Designing a minibinder against a Sel1 repeat family protein

The target is a Sel1 repeat family protein from Alphaproteobacteria: MFPLPGARLAGLVVAAAMGWTLSGQAAEITDDMRARAAEAGVVIEHPHDPKRPYQSTDYLLRDTNVRYMQGLRYASVFQLGDAFEMFLLGARRGHALSQIHLGKYYANGQGTDVDLVEAYKWFRLSDEPNANYYMDVLADEMTPVEVTEAEQRARTFVGSYE

The starting binder is: MTSKEKLKKKKFLLELDIELYEPLFGDDAKPVIEKINEALEIIEKIENKSDEEIEKYSEEIDKRVLDILESKEDLMFFAVQNANRKR

Here is the predicted structure of the unmutated complex.
């Protein structure tokens, strides 16, 4: 493989540290982060089992922004499955920032299997000004057929607020 | 919780972010670390003040924390994308 110009070392270190290809070191670090936060009295508790419908409690009658903030808090301590569920809830409701983060999670396999077509679709659906930037990043890794499929999925998407 | 207690928890999480993100991301984390240090600088100026005085800064600190949280998501996204291109 001929190396590209510029530094790639940071990217290799991150991939190894996150444990996605070579080690569980990132998983150990995220467990340590959760434990140290708990020692300090900062624990991010999920109000429901993530695998159950979120419909049984009315005390969490929150707008979509509450779900988005919960997702960011989960992500900050590497509870990526919980973060994915919060961003998925917001994205289906048409929340643009949730759609951006859901796209990132599909692109990287965070809380889900990697799926670049879904990632591109969610970026396309988002009204955020920077959505085009993320789509351009992904397009470098996608075939024209995959991009066409993602565009088609976006055009036929029907959300909860649609 | 009081404003002082909320501030203490925010400070702790920001300090943990530095400890975790520098070894994971190296030089790529520098822009996020800079934002964290800016927020910590404000917190350190006010942390010993009254709850009423601390509350005057709550909106600015919350906005900075939100920006940091979102910047961490971008850092992770691009770092993984760059690593995937090498593989």
């Amino acid at each position: 493989m001929f190396p590209l110009p510029g530094a790639r070392l940071a990217g290799l270190v991150v991939a190894a540290a996150m444990g996605w290809t070579l080690s569980g070191q990132a998983a150990e670090i995220t467990d340590d982060m959760r434990a140290r936060a708990a020692e300090a009295g900062v624990v991010i508790e999920h109000p429901h089992d993530p695998k159950r419908p979120y419909q049984s409690t009315d005390y969490l009658l929150r707008d979509t922004n509450v779900r988005y903030m919960q997702g960011l808090r989960y992500a900050s301590v590497f509870q990526l499955g919980d973060a994915f569920e919060m961003f998925l809830l917001g994205a289906r409701r048409g929340h643009a920032l949730s759609q951006i983060h859901l796209g990132k999670y599909y692109a990287n396999g965070q809380g889900t299997d990697v799926d670049l077509v879904e990632a591109y679709k969610w970026f396309r659906l988002s009204d955020e000004p920077n959505a085009n930037y993320y789509m351009d990043v992904l397009a470098d890794e996608m075939t024209p057929v995959e991009v066409t499929e993602a565009e088609q999925r976006a055009r036929t998407f029907v959300g909860s607020y649609e | 919780m009081t404003s002082k207690e909320k501030l203490k928890k925010k400070k702790f999480l920001l300090e943990l972010d530095i400890e975790l993100y520098e070894p994971l991301f190296g030089d790529d984390a520098k822009p996020v670390i800079e934002k964290i240090n800016e927020a910590l600088e404000i917190i350190e100026k006010i942390e010993n003040k009254s709850d009423e005085e601390i509350e005057k800064y709550s909106e600015e600190i919350d906005k900075r924390v939100l920006d940091i949280l979102e910047s961490k998501e971008d850092l992770m996204f691009f770092a993984v994308q760059n690593a995937n291109r090498k593989r």

Every structure and every effect on binding described here is a computational prediction, not a measurement.

How does mutating the binder's arginine 85 to leucine and lysine 86 to tryptophan alter the way it recognises the target? Predicted recognition worsens, and the candidate has no reliable bound position. Lys86 has no steady contact to lose, but loop residue Arg85 forms salt bridges with the target's Asp140 and Glu141, which leucine cannot replace. The starting binder remains the current lead.

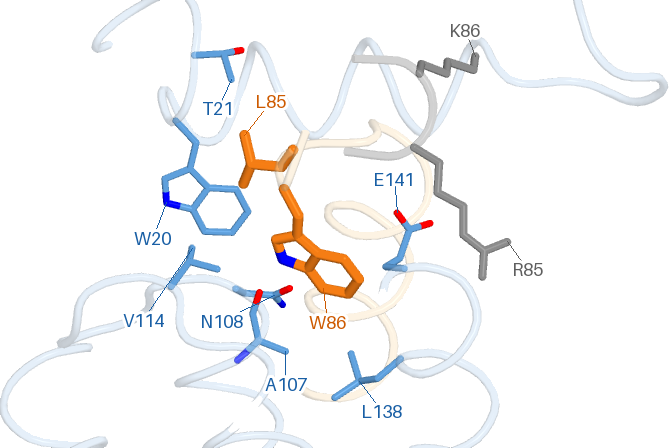
Leu85 and Trp86 laid onto the earlier pose near the target's Trp20 and Glu141, with old side chains gray, new ones orange and target residues blue. These views use one predicted model apiece and draw its polar contacts as dashes; the text follows the consensus of the predictions, so the two can differ.

Is the candidate with leucine 24 to isoleucine and arginine 85 to phenylalanine an improvement? No, it is a predicted regression, with no dependable docking. In the first helix, Leu24 rests against the target's Phe78. Isoleucine changes that side chain's shape while phenylalanine removes the charge at 85, and either could be responsible.

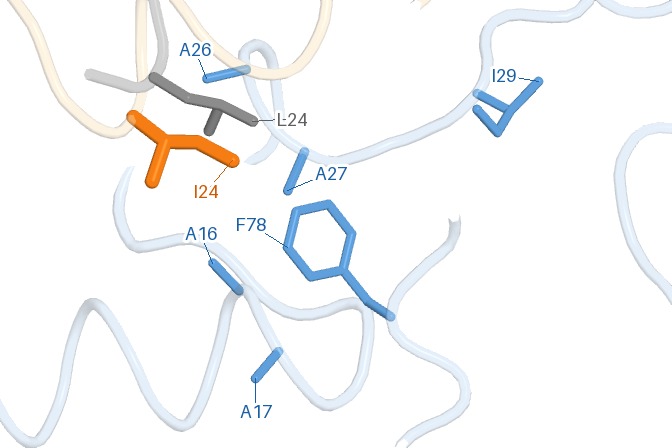
Leucine 24 to isoleucine, near the target's Ala27, Ile29 and Phe78.

What consequence do aspartate 28 to asparagine and lysine 72 to glutamate have for binding? It is predicted to weaken, and the binder's placement becomes uncertain. Asp28, in the second helix, has no regular partner, while Lys72, in the third, lies against the target's Ser76. Reversing the charge there may be the problem.

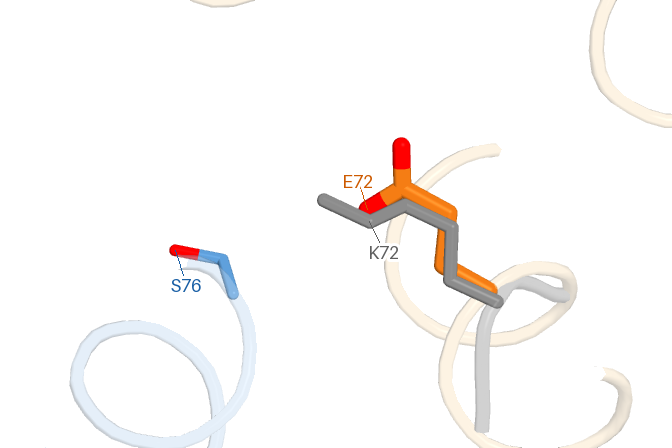
Lysine 72 to glutamate, laid onto the earlier pose beside the target's Ser76.

How do leucine 16 to phenylalanine and phenylalanine 25 to arginine affect recognition? Modelled recognition worsens, and no convincing complex emerges. Leu16 sits against the target's Met33, where a rigid ring may fit poorly. The binder's Phe25 makes no steady target contact, though it could support the fold.

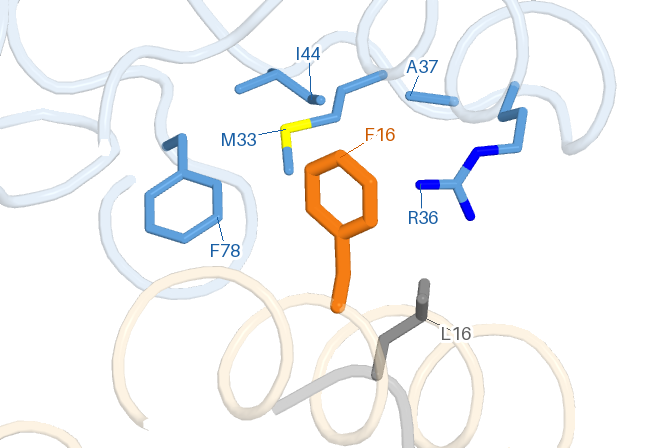
Leucine 16 to phenylalanine, near the target's Met33, Arg36 and Ala37.

Does mutating phenylalanine 78 to glutamine and glutamine 81 to glutamate improve binding? No, the prediction is a regression, with the binding mode unresolved. The binder's Phe78 lies against the target's Tyr133 and Tyr134, and its Gln81 hydrogen bonds to the target's Asn108. Giving up aromatic packing while adding an acid near the target's Glu141 plausibly hurts on both counts.

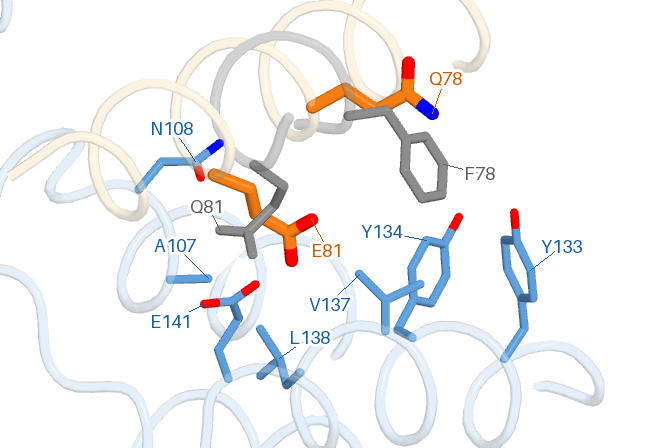
Gln78 and Glu81 laid onto the earlier pose near the target's Asn108, Tyr133, Tyr134 and Glu141.

What do leucine 13 to tyrosine and tyrosine 21 to leucine do to binding? Computed binding becomes weaker, with no trustworthy pose. These first-helix residues touch the target's Val42 and Phe78, respectively. The pair may crowd one site while underfilling the other.

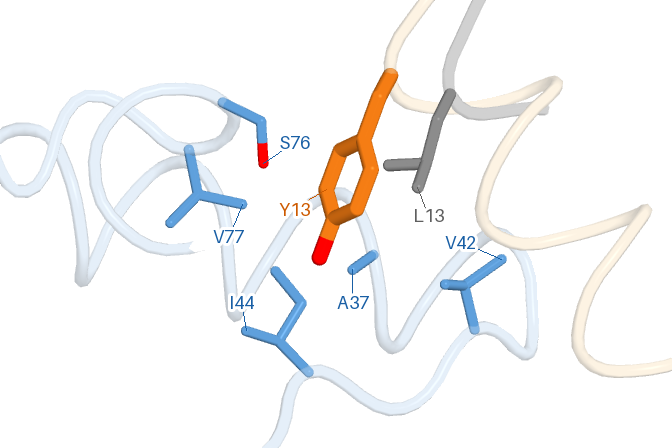
Leucine 13 to tyrosine, near the target's Val42, Ile44 and Val77.

How does recognition change with glutamine 81 to arginine and lysine 86 to arginine? It is predicted to improve greatly, and this candidate becomes the current lead. Arg81 keeps the hydrogen bond to the target's Asn108, adds one to the backbone of Ala107, lies along Val137 and Leu138, and forms a salt bridge with Glu141. Arginine's long stem and charged tip suit this mix of greasy and acidic surface. Arg86 only grazes the target's Gly6, so position 81 is the likelier contributor, although the mutations are not separated and the pose also shifts.

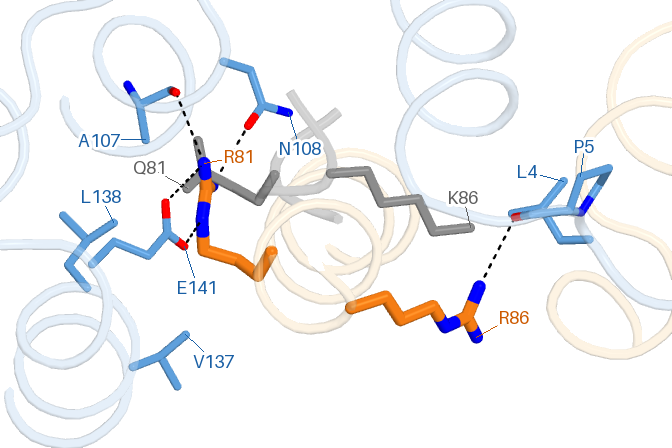
Arg81 and Arg86, with the target's Leu4, Pro5, Ala107, Asn108 and Glu141.

Do leucine 24 to valine and phenylalanine 77 to glutamate make a better binder? No, they bring a large predicted regression and leave the docking in doubt. In the current lead, Phe77 nestles among the target's Lys104, Ala107, Phe123, Tyr134, Val137 and Leu138. A charge in that largely hydrophobic pocket is probably costly, and valine also shortens the side chain meeting the target's Val13 and Ala27.

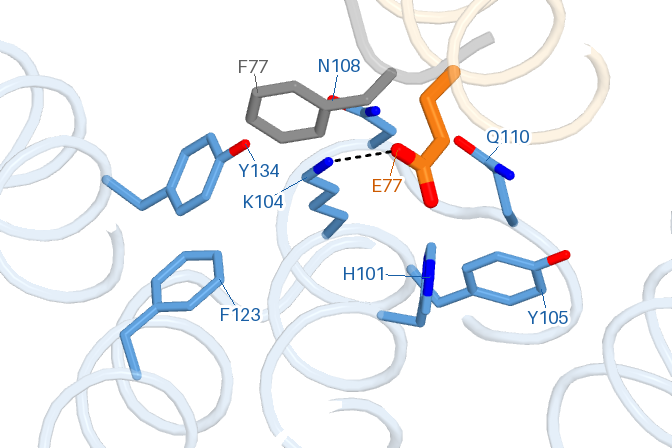
Phenylalanine 77 to glutamate, near the target's Lys104, Phe123 and Tyr134.

What is the consequence of leucine 13 to glutamine? Binding is expected to weaken. Leucine packs against the target's Val42 and Val77, whereas glutamine only brushes them. The pose moves, and the binder's Lys9 loses its hydrogen bond to the backbone of the target's Gly41. This patch seems to prefer a nonpolar partner.

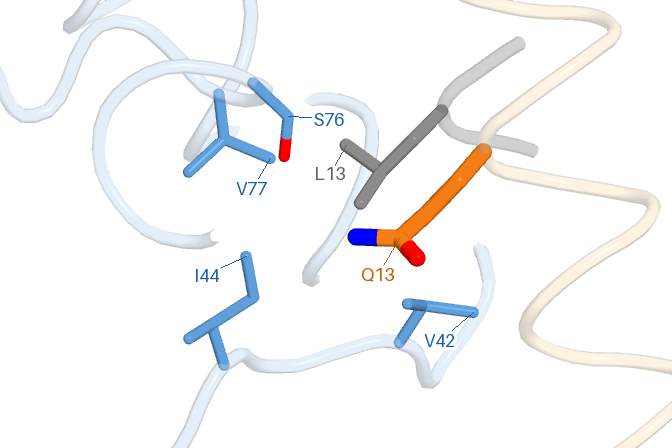
Leucine 13 to glutamine, near the target's Val42, Ser76 and Val77.

How does lysine 9 to glutamine alter recognition? Predicted recognition improves, making this the current lead. Glutamine, in the first helix, keeps lysine's hydrogen bond to the backbone of the target's Gly41 and its packing against Val42. The bond evidently needs no positive charge, but although the pose shifts, the contacts do not explain the gain.

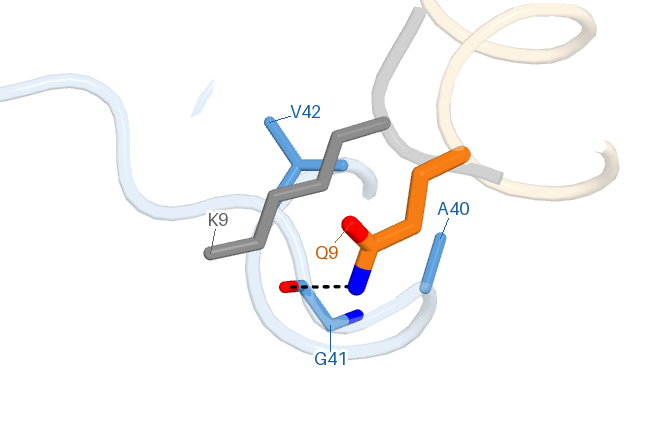
Lysine 9 to glutamine, beside the target's Ala40, Gly41 and Val42.

Is the candidate with phenylalanine 77 to glutamine and arginine 81 to lysine an improvement? No, it is computed to be far worse, and cannot be placed with confidence. Glutamine takes the ring out of the target's hydrophobic pocket. Lysine keeps the charge at 81 but lacks the broad tip with which arginine reaches the target's Ala107, Asn108 and Glu141. Both losses may matter.

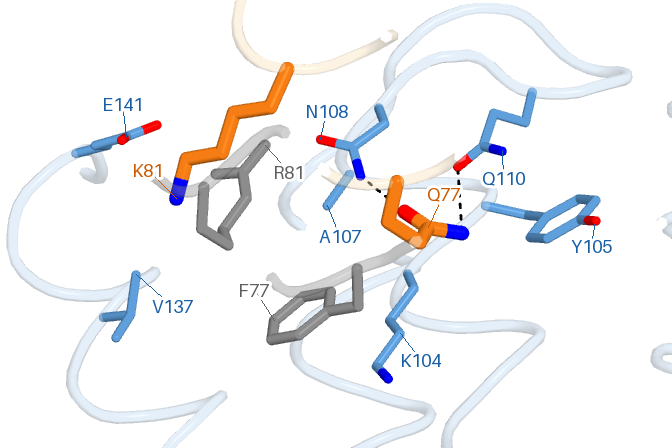
Gln77 and Lys81, near the target's Lys104, Asn108, Val137 and Glu141.

What does glutamate 19 to threonine do to binding? Predicted binding becomes much weaker. Glu19, in the first helix, forms a salt bridge with the target's Arg36, while the short, neutral threonine finds no lasting contact and the pose shifts. Since this is the only mutation, it is good evidence that the charge pair matters.

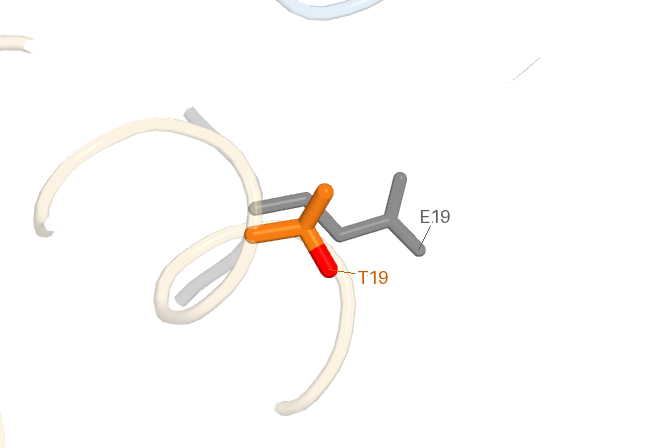
Glutamate 19 to threonine, with the old binder laid onto the new pose and no target residue close enough to draw.

How do valine 80 to leucine and arginine 81 to histidine affect recognition? Modelled recognition worsens sharply. Leu80 still touches the target's Asn108, and trades Trp20 for Leu22. His81 hydrogen bonds to the target's Ala107 backbone and Glu141, but lacks arginine's salt bridge and its bond to Asn108. Those losses may explain the drop, though extra bulk at 80 could contribute.

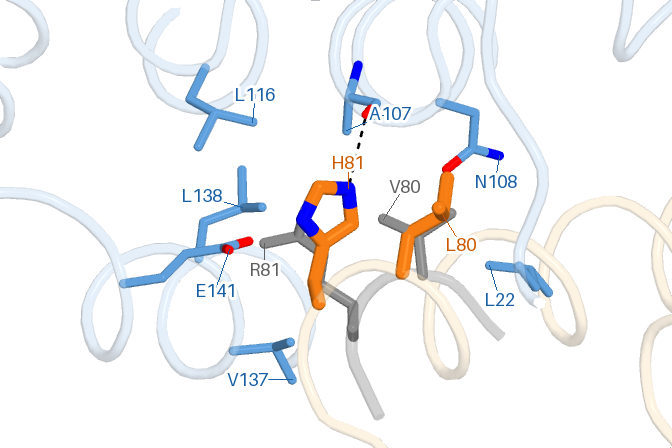
Leu80 and His81, near the target's Leu22, Ala107, Asn108 and Glu141.

Does mutating glutamate 70 to valine and methionine 76 to tryptophan improve binding? No, a large regression is predicted. Valine gives up Glu70's hydrogen bond to the target's Tyr68. Tryptophan leaves the target's Phe78 and Asn108 for Leu22, Ala26 and Ile29. The binder shifts and its Glu73 loses a hydrogen bond to the target's Tyr105, suggesting that the pair unseats the third helix.

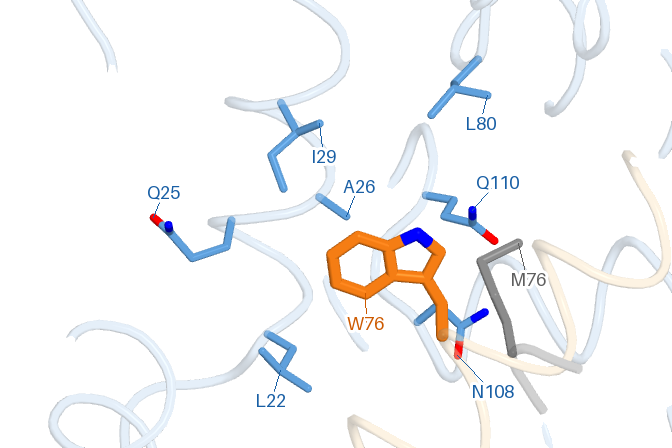
Methionine 76 to tryptophan, near the target's Leu22, Ala26 and Ile29.

What follows from glutamate 70 to leucine and arginine 81 to phenylalanine? Binding is expected to become far weaker. Leu70 retains packing against the target's Leu72 but cannot hydrogen bond to Tyr68. Phe81 covers much the same surface as arginine, without the salt bridge to the target's Glu141 or the bond to the Ala107 backbone. Packing alone appears insufficient at one or both positions.

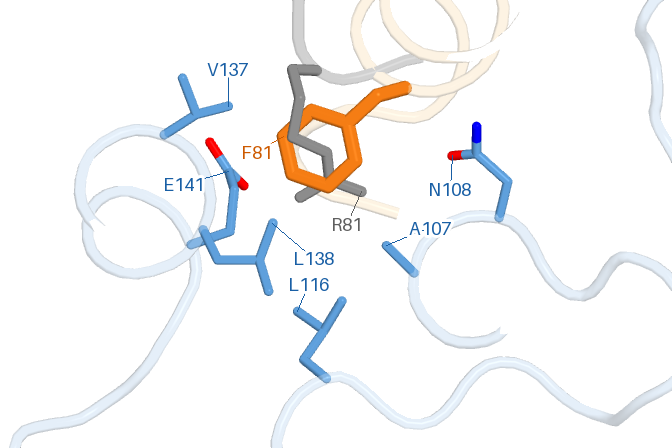
Arginine 81 to phenylalanine, near the target's Ala107, Val137, Leu138 and Glu141.

How do aspartate 28 to alanine and methionine 76 to lysine alter recognition? It is predicted to improve, and the candidate becomes the current lead. Lys76 preserves methionine's packing against the target's Phe78 and its backbone hydrogen bond to Asn108, while adding a bond to the backbone of Ala75. A slender chain with a polar tip seems to suit this spot. Neither residue at 28 steadily touches the target, but alanine could help by stabilising its helix.

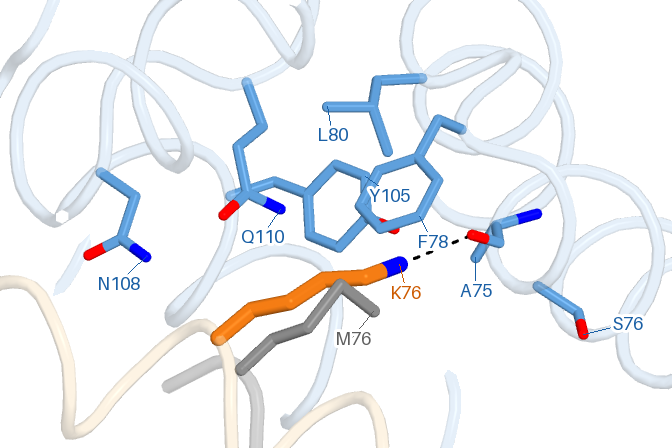
Methionine 76 to lysine, near the target's Ala75, Phe78 and Asn108.

Is the candidate with glutamine 9 to tyrosine and phenylalanine 25 to leucine an improvement? No, it is a predicted regression. Tyr9 touches the target's Val42 but drops the hydrogen bond to Gly41, and Leu25 loses a faint contact with the target's Phe78. As the pose moves, the binder's Asp17 and Tyr21 also lose hydrogen bonds around the target's Ser76, which may add to the cost.

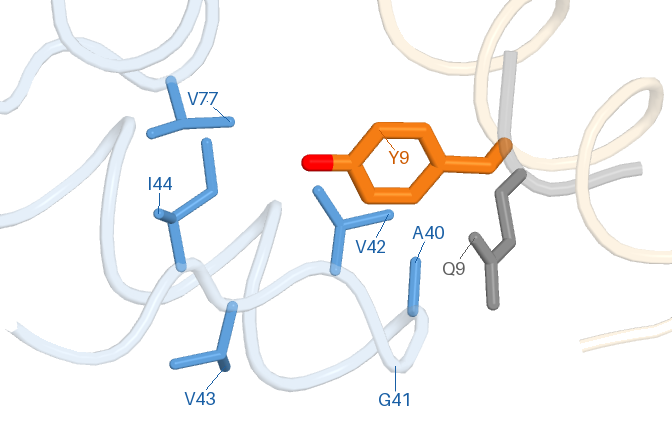
Glutamine 9 to tyrosine, near the target's Gly41, Val42 and Ile44.

The best design overall carries Gln9, Ala28, Lys76, Arg81 and Arg86. Its interface is modelled with confidence, and it is predicted to bind far better than the starting binder: MTSKEKLKQKKFLLELDIELYEPLFGDAAKPVIEKINEALEIIEKIENKSDEEIEKYSEEIDKRVLDILESKEDLKFFAVRNANRRR

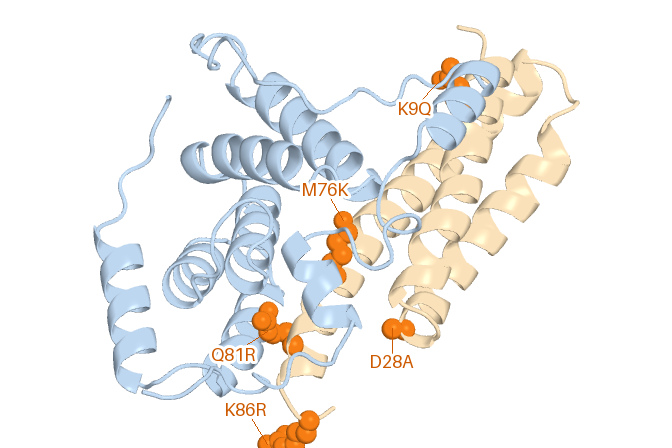
The final complex, with the target pale blue, the binder pale orange and side chains that differ from the start as orange spheres.

The predictions favor a binder that holds this target with its first and third helices. On the first, they favor a glutamine at 9 bonding to the target's Gly41 backbone, a leucine at 13 against Val42, and an acid at 19 paired with Arg36. Single mutations support each of these choices. Nonpolar side chains at binder positions 12, 16, 20 and 24 complete that face.

On the third helix, the evidence comes from paired mutations and is less direct. The predictions favor aromatic rings at 77 and 78 against the surface around the target's Tyr134, a lysine at 76 reaching the Ala75 backbone, and an arginine at 81 bridging Ala107, Asn108 and Glu141. The binder's Glu70, Glu73 and Asp74 supply polar bonds to the target's Tyr68, Tyr105 and Lys104, respectively. The changes to avoid are polar residues at 13, 77 or 78, bulky rings at 9, 13, 16 or 76, and substitutions that give up the charges at 19, 70 or 81.